# Side-chain replacements in a nanobody designed against HPr kinase/phosphorylase

The target was HPr kinase/phosphorylase from Brevundimonas.

Target sequence: MAAVHATVAARSAPFGWGGVALIGKPGCGKSDLLLRLLDAGWRLVADDYAEIFLSAGRLYAQAPPAVAGRMEVRGLGIVPRSPLPLARLVLAVTCDQGSPERLPEPERLSLSGGSLPLIRLSPLEASAPARVAAAFDRFRSGMD

Starting nanobody, numbered sequentially along the chain: EVQLVESGGGLVQAGGSLRLSCVASGITIGDDPHAWYRQPPGNERDWVATIVEERKFYADSVKGRFTVSRDNAKNTLYLQMNSLEPEDTATYYCWDHRLDIWGQGTLVTVSS

Folding the sequences together gives this model.
Amino acid sequence: MAAVHATVAARSAPFGWGGVALIGKPGCGKSDLLLRLLDAGWRLVADDYAEIFLSAGRLYAQAPPAVAGRMEVRGLGIVPRSPLPLARLVLAVTCDQGSPERLPEPERLSLSGGSLPLIRLSPLEASAPARVAAAFDRFRSGMD
Amino acid sequence: EVQLVESGGGLVQAGGSLRLSCVASGITIGDDPHAWYRQPPGNERDWVATIVEERKFYADSVKGRFTVSRDNAKNTLYLQMNSLEPEDTATYYCWDHRLDIWGQGTLVTVSS
């Protein structure tokens, strides 16, 4: 199972735990967005790298063992280590340095042999955690 | 009431084998994701193995020695542990993805 450069946070869903994969270049704000999601009650699955695999048409993510339960925050050091062992991915989010001007057309990301709904946002905008939550609510029930 | 109950732990000599069981009640294991973790004395929980449908994944430290499996007729998750080493000494826990619940654990002690 190969690691993918992605950060994964999870929230409760009818099937268990739904994950959001945050994807983008180093420095795009993924770790900052992760921290704000965790503060809003989301669970950590993986920071920076995730092992993502397809099973029965569903994508799942877990942390690579070497980094499981660890999240490094610049200026603060080590953060809470109560990770969720594994989540079923329901959404992918990529960094977009520009501001969204309207509701985008639906997109999908091909990943690890499967696909996910994809949204684009700037992780550093104040509304980014709320946008992730809204997208999560929209897509979590359609992933059966 | 939903419960996961681990059993099968005990004292074993290095090189020996044990099979751990995790019996679920109040929930059906089915094809849902489940995992084994272990907590060595004085340390944090470490991932051991994951099973999802027919897919099985293992930590590098146990690959080739441990096998995760399940028997849905018995609603039971198993961990077969072979070629045990003192470093495998830990409390072993099973985990259920749907409810994010853990069993109480079963202690495995491997003597040299």

All structures were computed, and every effect on binding is a prediction drawn from them rather than a measurement.

## CDR2 and CDR3 contacts

V52H, in the binder's CDR2, was expected to reduce affinity sharply relative to the starting design, which served as the first parent. Val52 had rested against the target's Phe53 and Tyr60, whereas the histidine candidate could not be placed reliably on the target. A larger, polar ring may have been a poor fit beside these aromatic side chains.

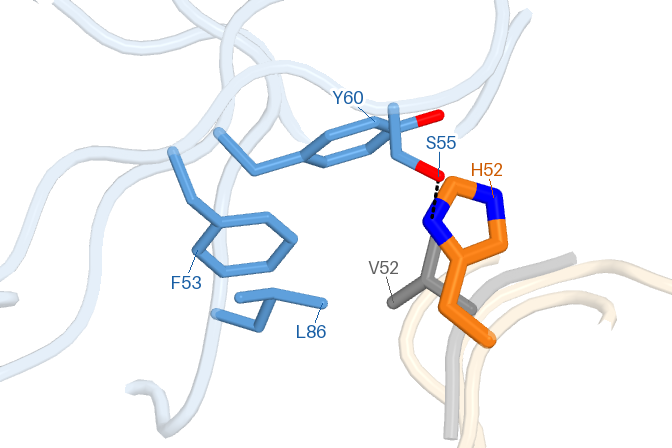
V52H is shown with the old side chain in gray, the new one in orange, and target residues Phe53, Ser55, Tyr60 and Leu86 in blue. Only one of the repeated predictions is pictured each time, with dashes for its possible hydrogen bonds; the text follows the consensus of the predictions, so the two can differ.

In CDR3, R98V was expected to reduce affinity. Arg98 had only grazed the target's Pro14, Phe15, Gly16 and Trp17, and valine still brushed all but Pro14. Such faint contacts did not explain the result, and arginine was retained.

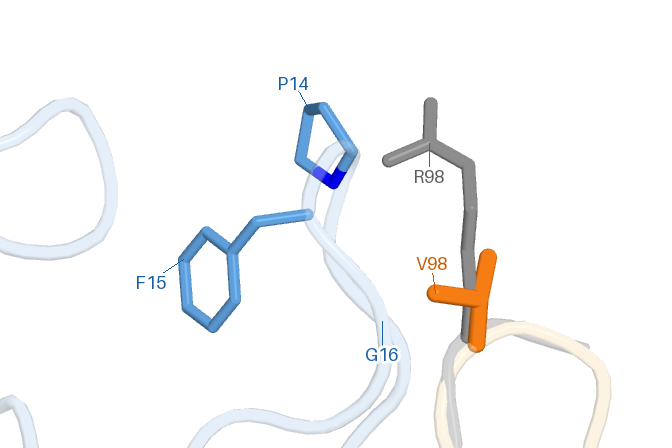
R98V is shown beside target residues Pro14, Phe15 and Gly16.

A large reduction in affinity was expected from W95M, also in CDR3. The parent's Trp95 lay against Pro85 and Leu86 in a target loop, but with methionine no dependable binding mode emerged. A thin, flexible chain, although hydrophobic, probably could not stand in for the broad indole surface.

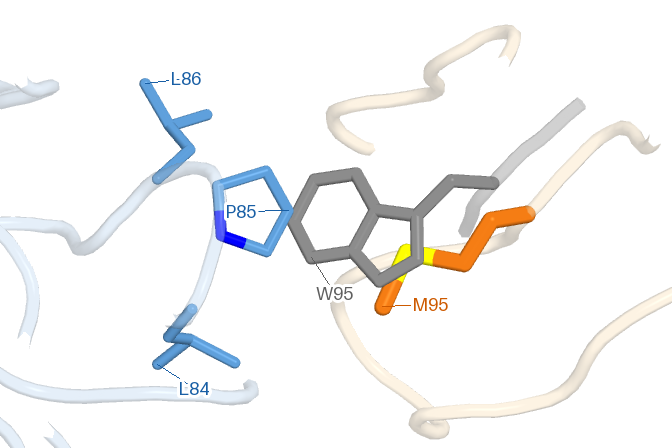
W95M is shown with target residues Leu84, Pro85 and Leu86.

The CDR3 replacement D100F was expected to reduce affinity greatly. Asp100 had formed a salt bridge with the target's Arg43 while touching its Trp17 and Leu84. Phenylalanine might suit those two nonpolar neighbors, but it cannot supply a negative charge for the arginine. That explanation remained tentative because the candidate's position on the target was uncertain.

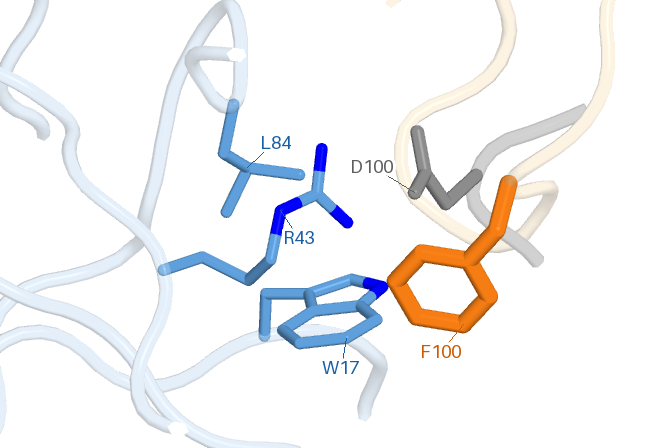
D100F is laid onto the parent's pose, with target residues Trp17, Arg43 and Leu84.

Back in CDR2, V52N was expected to cause a steep drop in affinity. Asparagine is closer to valine in size than histidine is, yet it too gave no trustworthy complex. The two results suggested that the target's Phe53 and Tyr60 favored a nonpolar partner here.

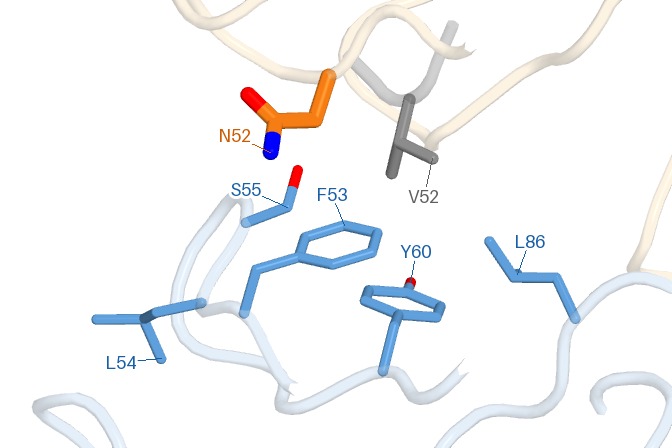
V52N is shown among target residues Phe53, Leu54, Ser55, Tyr60 and Leu86.

D100G, which removed this CDR3 side chain altogether, was expected to reduce affinity. Glycine lost the salt bridge to the target's Arg43 and the contact with Leu84, and scarcely reached Trp17. The binder's Trp95 picked up a contact with target Leu84, but this apparently did not compensate. The starting design remained the parent.

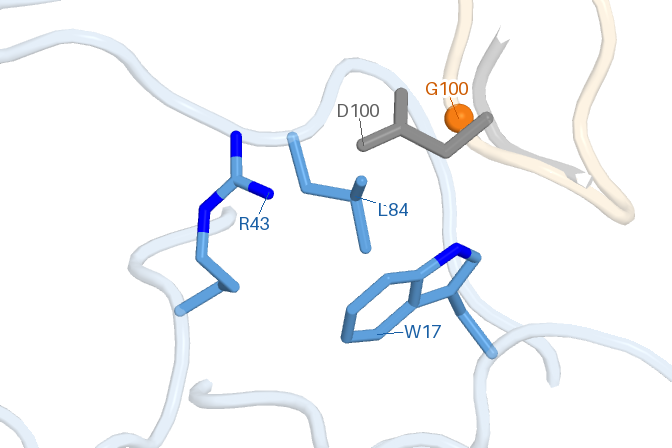
D100G is shown with target residues Trp17, Arg43 and Leu84.

H97Y, in CDR3, was expected to enhance affinity. His97 had nestled against the target's Gly16, Trp17 and Leu86 and hydrogen-bonded to the Trp17 backbone. Tyrosine preserved these interactions, reached target Ala87 and added a hydrogen bond from its own backbone to Trp17. The longer aromatic side chain seemed to fill this site more completely, although the binder's framework Trp47 lost touch with target Pro65. This candidate became the parent.

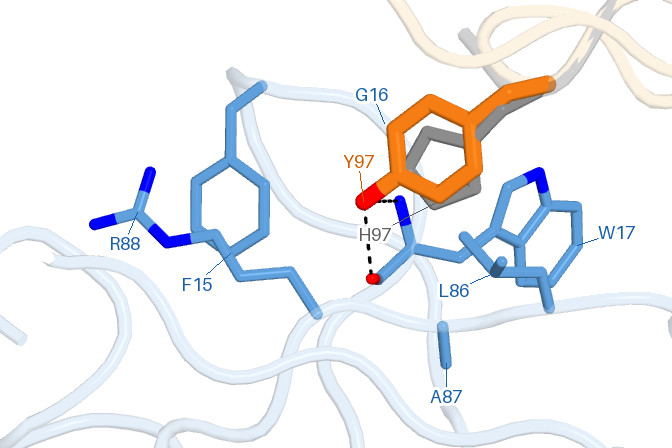
H97Y is shown among target residues Phe15, Gly16, Trp17, Leu86, Ala87 and Arg88.

The conservative CDR2 replacement R55K was expected to leave affinity essentially unchanged. Like arginine, lysine hydrogen-bonded to the backbone of the target's Leu54 and lay against its Ser55. Either long, flexible hydrogen-bond donor appeared adequate, and the parent kept Arg55.

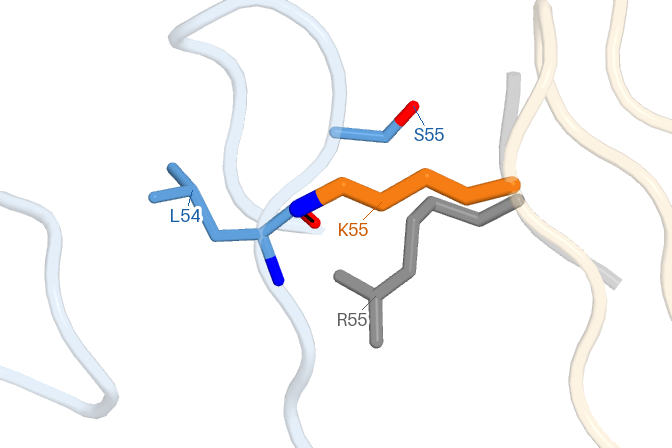
R55K is shown beside target residues Leu54 and Ser55.

Y97I was expected to reduce affinity severely. Where the binder's Tyr97 had spanned the target's Gly16, Trp17, Leu86 and Ala87, the isoleucine candidate had no well-defined placement. Histidine and tyrosine both offer a flat ring with a polar group, and the absence of these features may have counted against isoleucine.

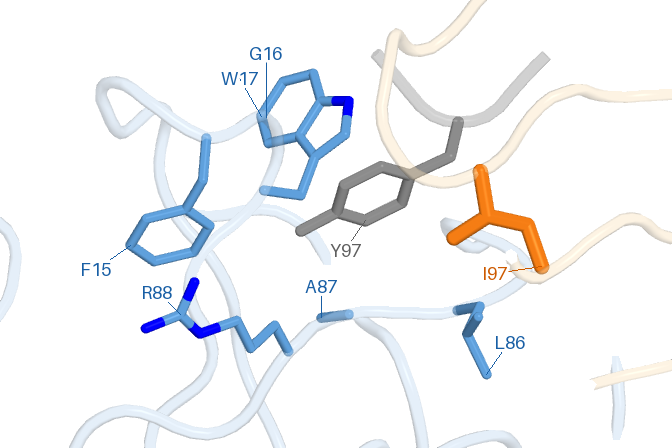
Y97I is shown among target residues Phe15, Gly16, Trp17, Leu86, Ala87 and Arg88.

## Acidic side chains in CDR2 and CDR1

Shortening a CDR2 side chain with E53D was expected to enhance affinity. In the parent, Glu53 formed a salt bridge with the target's Arg58, hydrogen-bonded to its Ser55 and Tyr60, and touched Ala56. Aspartate kept only the salt bridge and the bond to Ser55, so the contacts alone did not account for the gain. One possibility was that a shorter chain gave up less freedom in making the same charge pair. The replacement joined H97Y in the new parent.

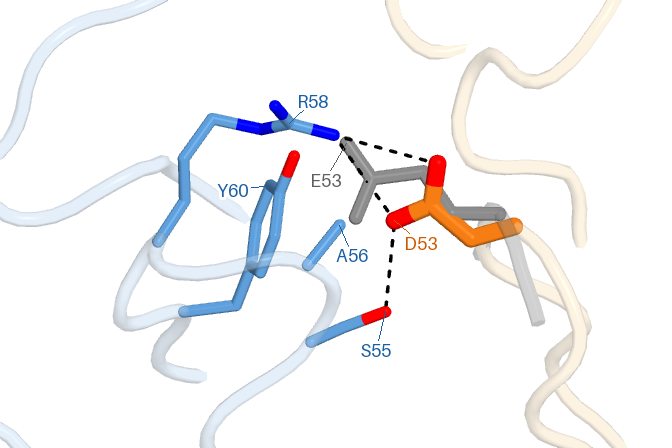
E53D is shown with target residues Ser55, Ala56, Arg58 and Tyr60.

No appreciable change in affinity was expected from D32Y in CDR1. Neither aspartate nor tyrosine made lasting contact with the target, which probably explained why so large a chemical change mattered so little. It was not carried forward.

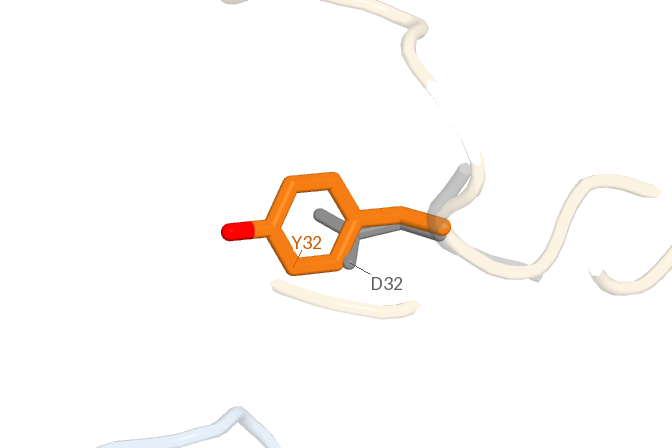
D32Y is shown with no target residue near enough to be drawn.

## Hydrophobic contacts at target Phe53, Tyr60 and Leu86

Tried on the parent carrying H97Y+E53D, V52N was expected to reduce affinity greatly. Asparagine preserved valine's backbone hydrogen bond to the target's Ser55 and its contact with Tyr60, but no longer met Phe53. The neighboring binder residue Asp53 also lost its salt bridge to target Arg58. Valine thus appeared both to cover the aromatic patch and to help position the adjacent acid.

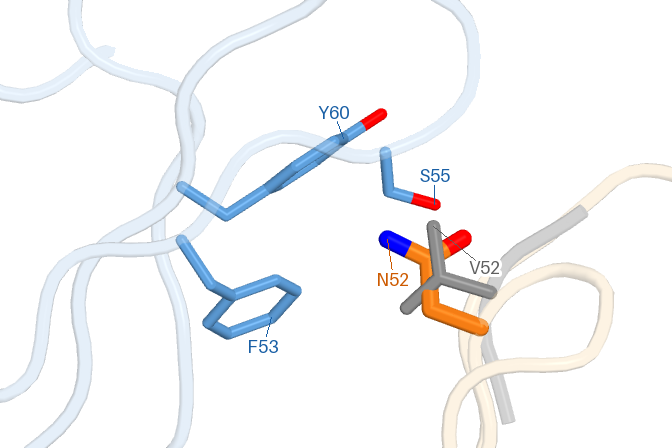
V52N is shown with target residues Phe53, Ser55 and Tyr60.

On the same parent, W95M brought a large expected loss of affinity. Trp95 had still covered the target's Pro85 and Leu86, and the methionine candidate again yielded no reliable complex. The gains at binder positions 53 and 97 had apparently not made the large ring dispensable.

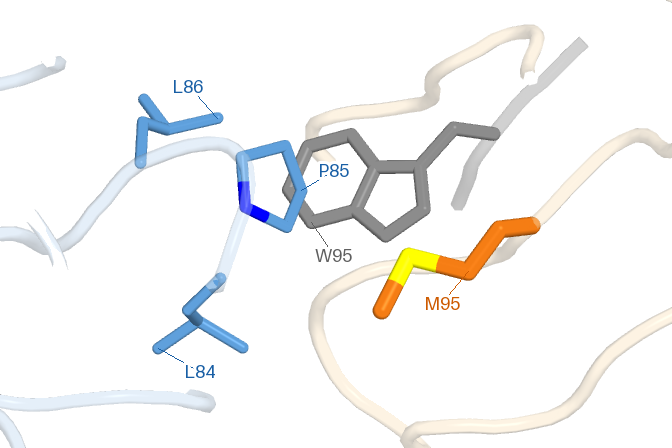
W95M is shown beside target residues Leu84, Pro85 and Leu86.

Y97I, now in the presence of Asp53, was expected to reduce affinity sharply. Isoleucine kept its own backbone's hydrogen bond to the target's Trp17 and touched Pro85 and Leu86. It lost tyrosine's bond to the Trp17 backbone, along with the packing against Gly16, Trp17 and Ala87.

The nanobody also shifted on the target. Binder residues Val52, Arg55 and Phe57 gained contacts with target Leu86, Phe53 and Gln62, respectively. Meanwhile, binder Pro33 parted from target Tyr60, binder Trp47 left target Gln62, and a salt bridge between framework Glu44 and target Arg70 broke. The ring at position 97 therefore seemed to help set the orientation of the whole binder, and tyrosine was retained.

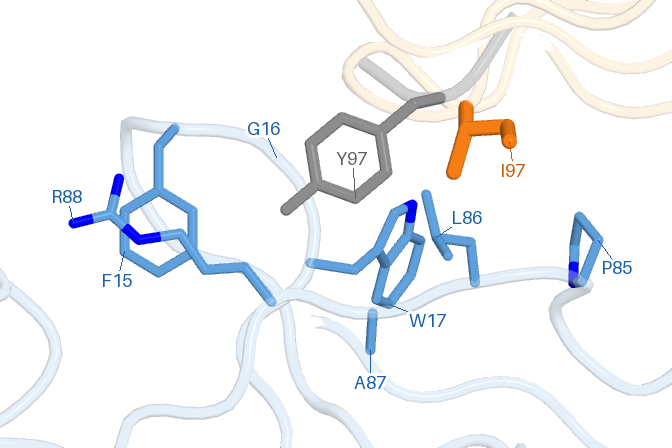
Y97I is shown among target residues including Gly16, Trp17, Pro85, Leu86 and Ala87.

## CDR2 along the target's Phe53–Ser55 strand

R55Y was expected to reduce affinity by a wide margin and was not adopted. Tyrosine still leaned on the target's Ser55 but lacked arginine's hydrogen bond to the backbone of target Leu54. Lysine had preserved both that bond and the predicted affinity, which suggested a need for a flexible, positively charged donor. A rigid ring may have been unable to aim its hydroxyl at the same spot.

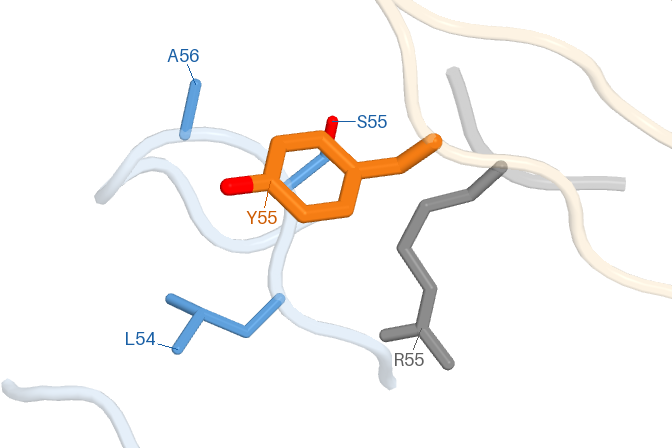
R55Y is shown with target residues Leu54, Ser55 and Ala56.

With F57N, affinity was expected to stay about the same. Phe57 had touched the target's Met1 and Phe53, whereas asparagine reached only Met1. New contacts from binder Arg55 to target Phe53 and from binder Asp53 to target Ala56 may have offset the missing ring. The parent kept Phe57.

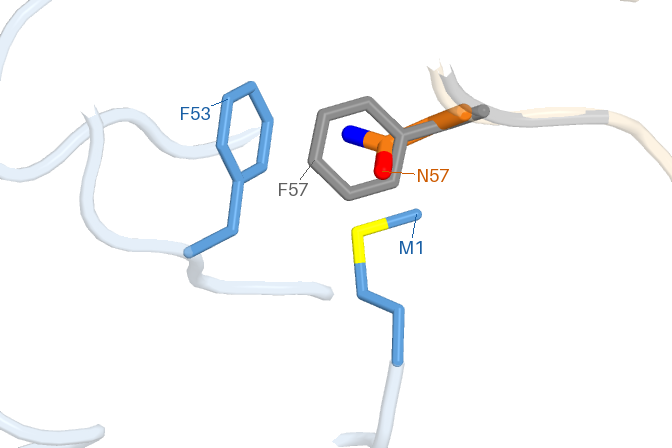
F57N is shown beside target residues Met1 and Phe53.

## CDR3 beside target Arg43

In the H97Y+E53D parent, D100G was expected to reduce affinity greatly, a heavier penalty than in the starting design. Asp100 had again paired with the target's Arg43 and rested against its Trp17 and Leu84, while the glycine candidate could not be positioned with confidence. Loss of the charge pair was a plausible common cause for the glycine and phenylalanine results, although altered loop shape could also have contributed.

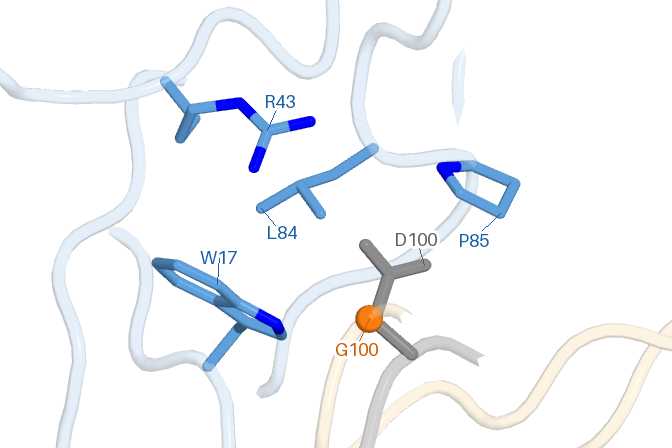
D100G is shown with target residues Trp17, Arg43, Leu84 and Pro85.

## The interface as a whole

The best design carried H97Y+E53D. It was expected to enhance affinity greatly over the starting nanobody, and its interface was predicted with confidence.

Final sequence: EVQLVESGGGLVQAGGSLRLSCVASGITIGDDPHAWYRQPPGNERDWVATIVDERKFYADSVKGRFTVSRDNAKNTLYLQMNSLEPEDTATYYCWDYRLDIWGQGTLVTVSS

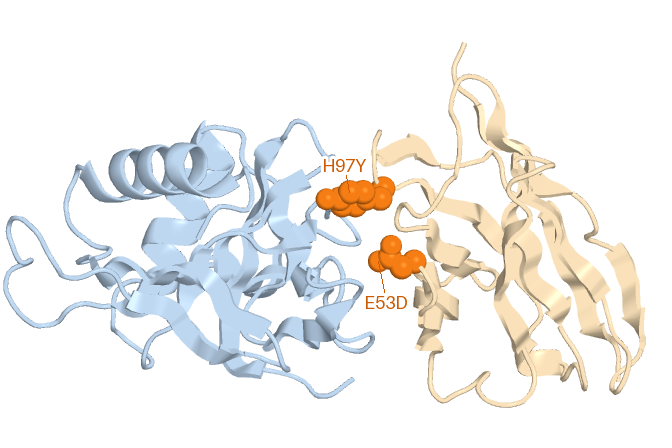
The whole final complex is shown with the target in pale blue, the binder in pale orange and the H97Y+E53D side chains as orange spheres.

In CDR3, the predictions favored two aromatic residues and an acid. Trp95 covered the target's Pro85 and Leu86, Tyr97 combined ring packing with hydrogen bonds to target Trp17, and Asp100 paired with target Arg43. In CDR2, they favored a compact, nonpolar Val52 against target Phe53 and Tyr60, the shorter acid at position 53 facing target Arg58, and arginine or lysine at position 55 to reach the target's Leu54 backbone. The binder's Pro33 and framework Tyr37, Glu44, Trp47 and Trp102 also met the target, but were never varied.

Binder positions 32 and 57 each tolerated the one replacement tried, while arginine was preferred to valine at 98 for unclear reasons. The predictions argued against polar residues at 52, against exchanging the rings at 95 and 97 for nonaromatic side chains, against tyrosine at 55, and against removing the acid at 100.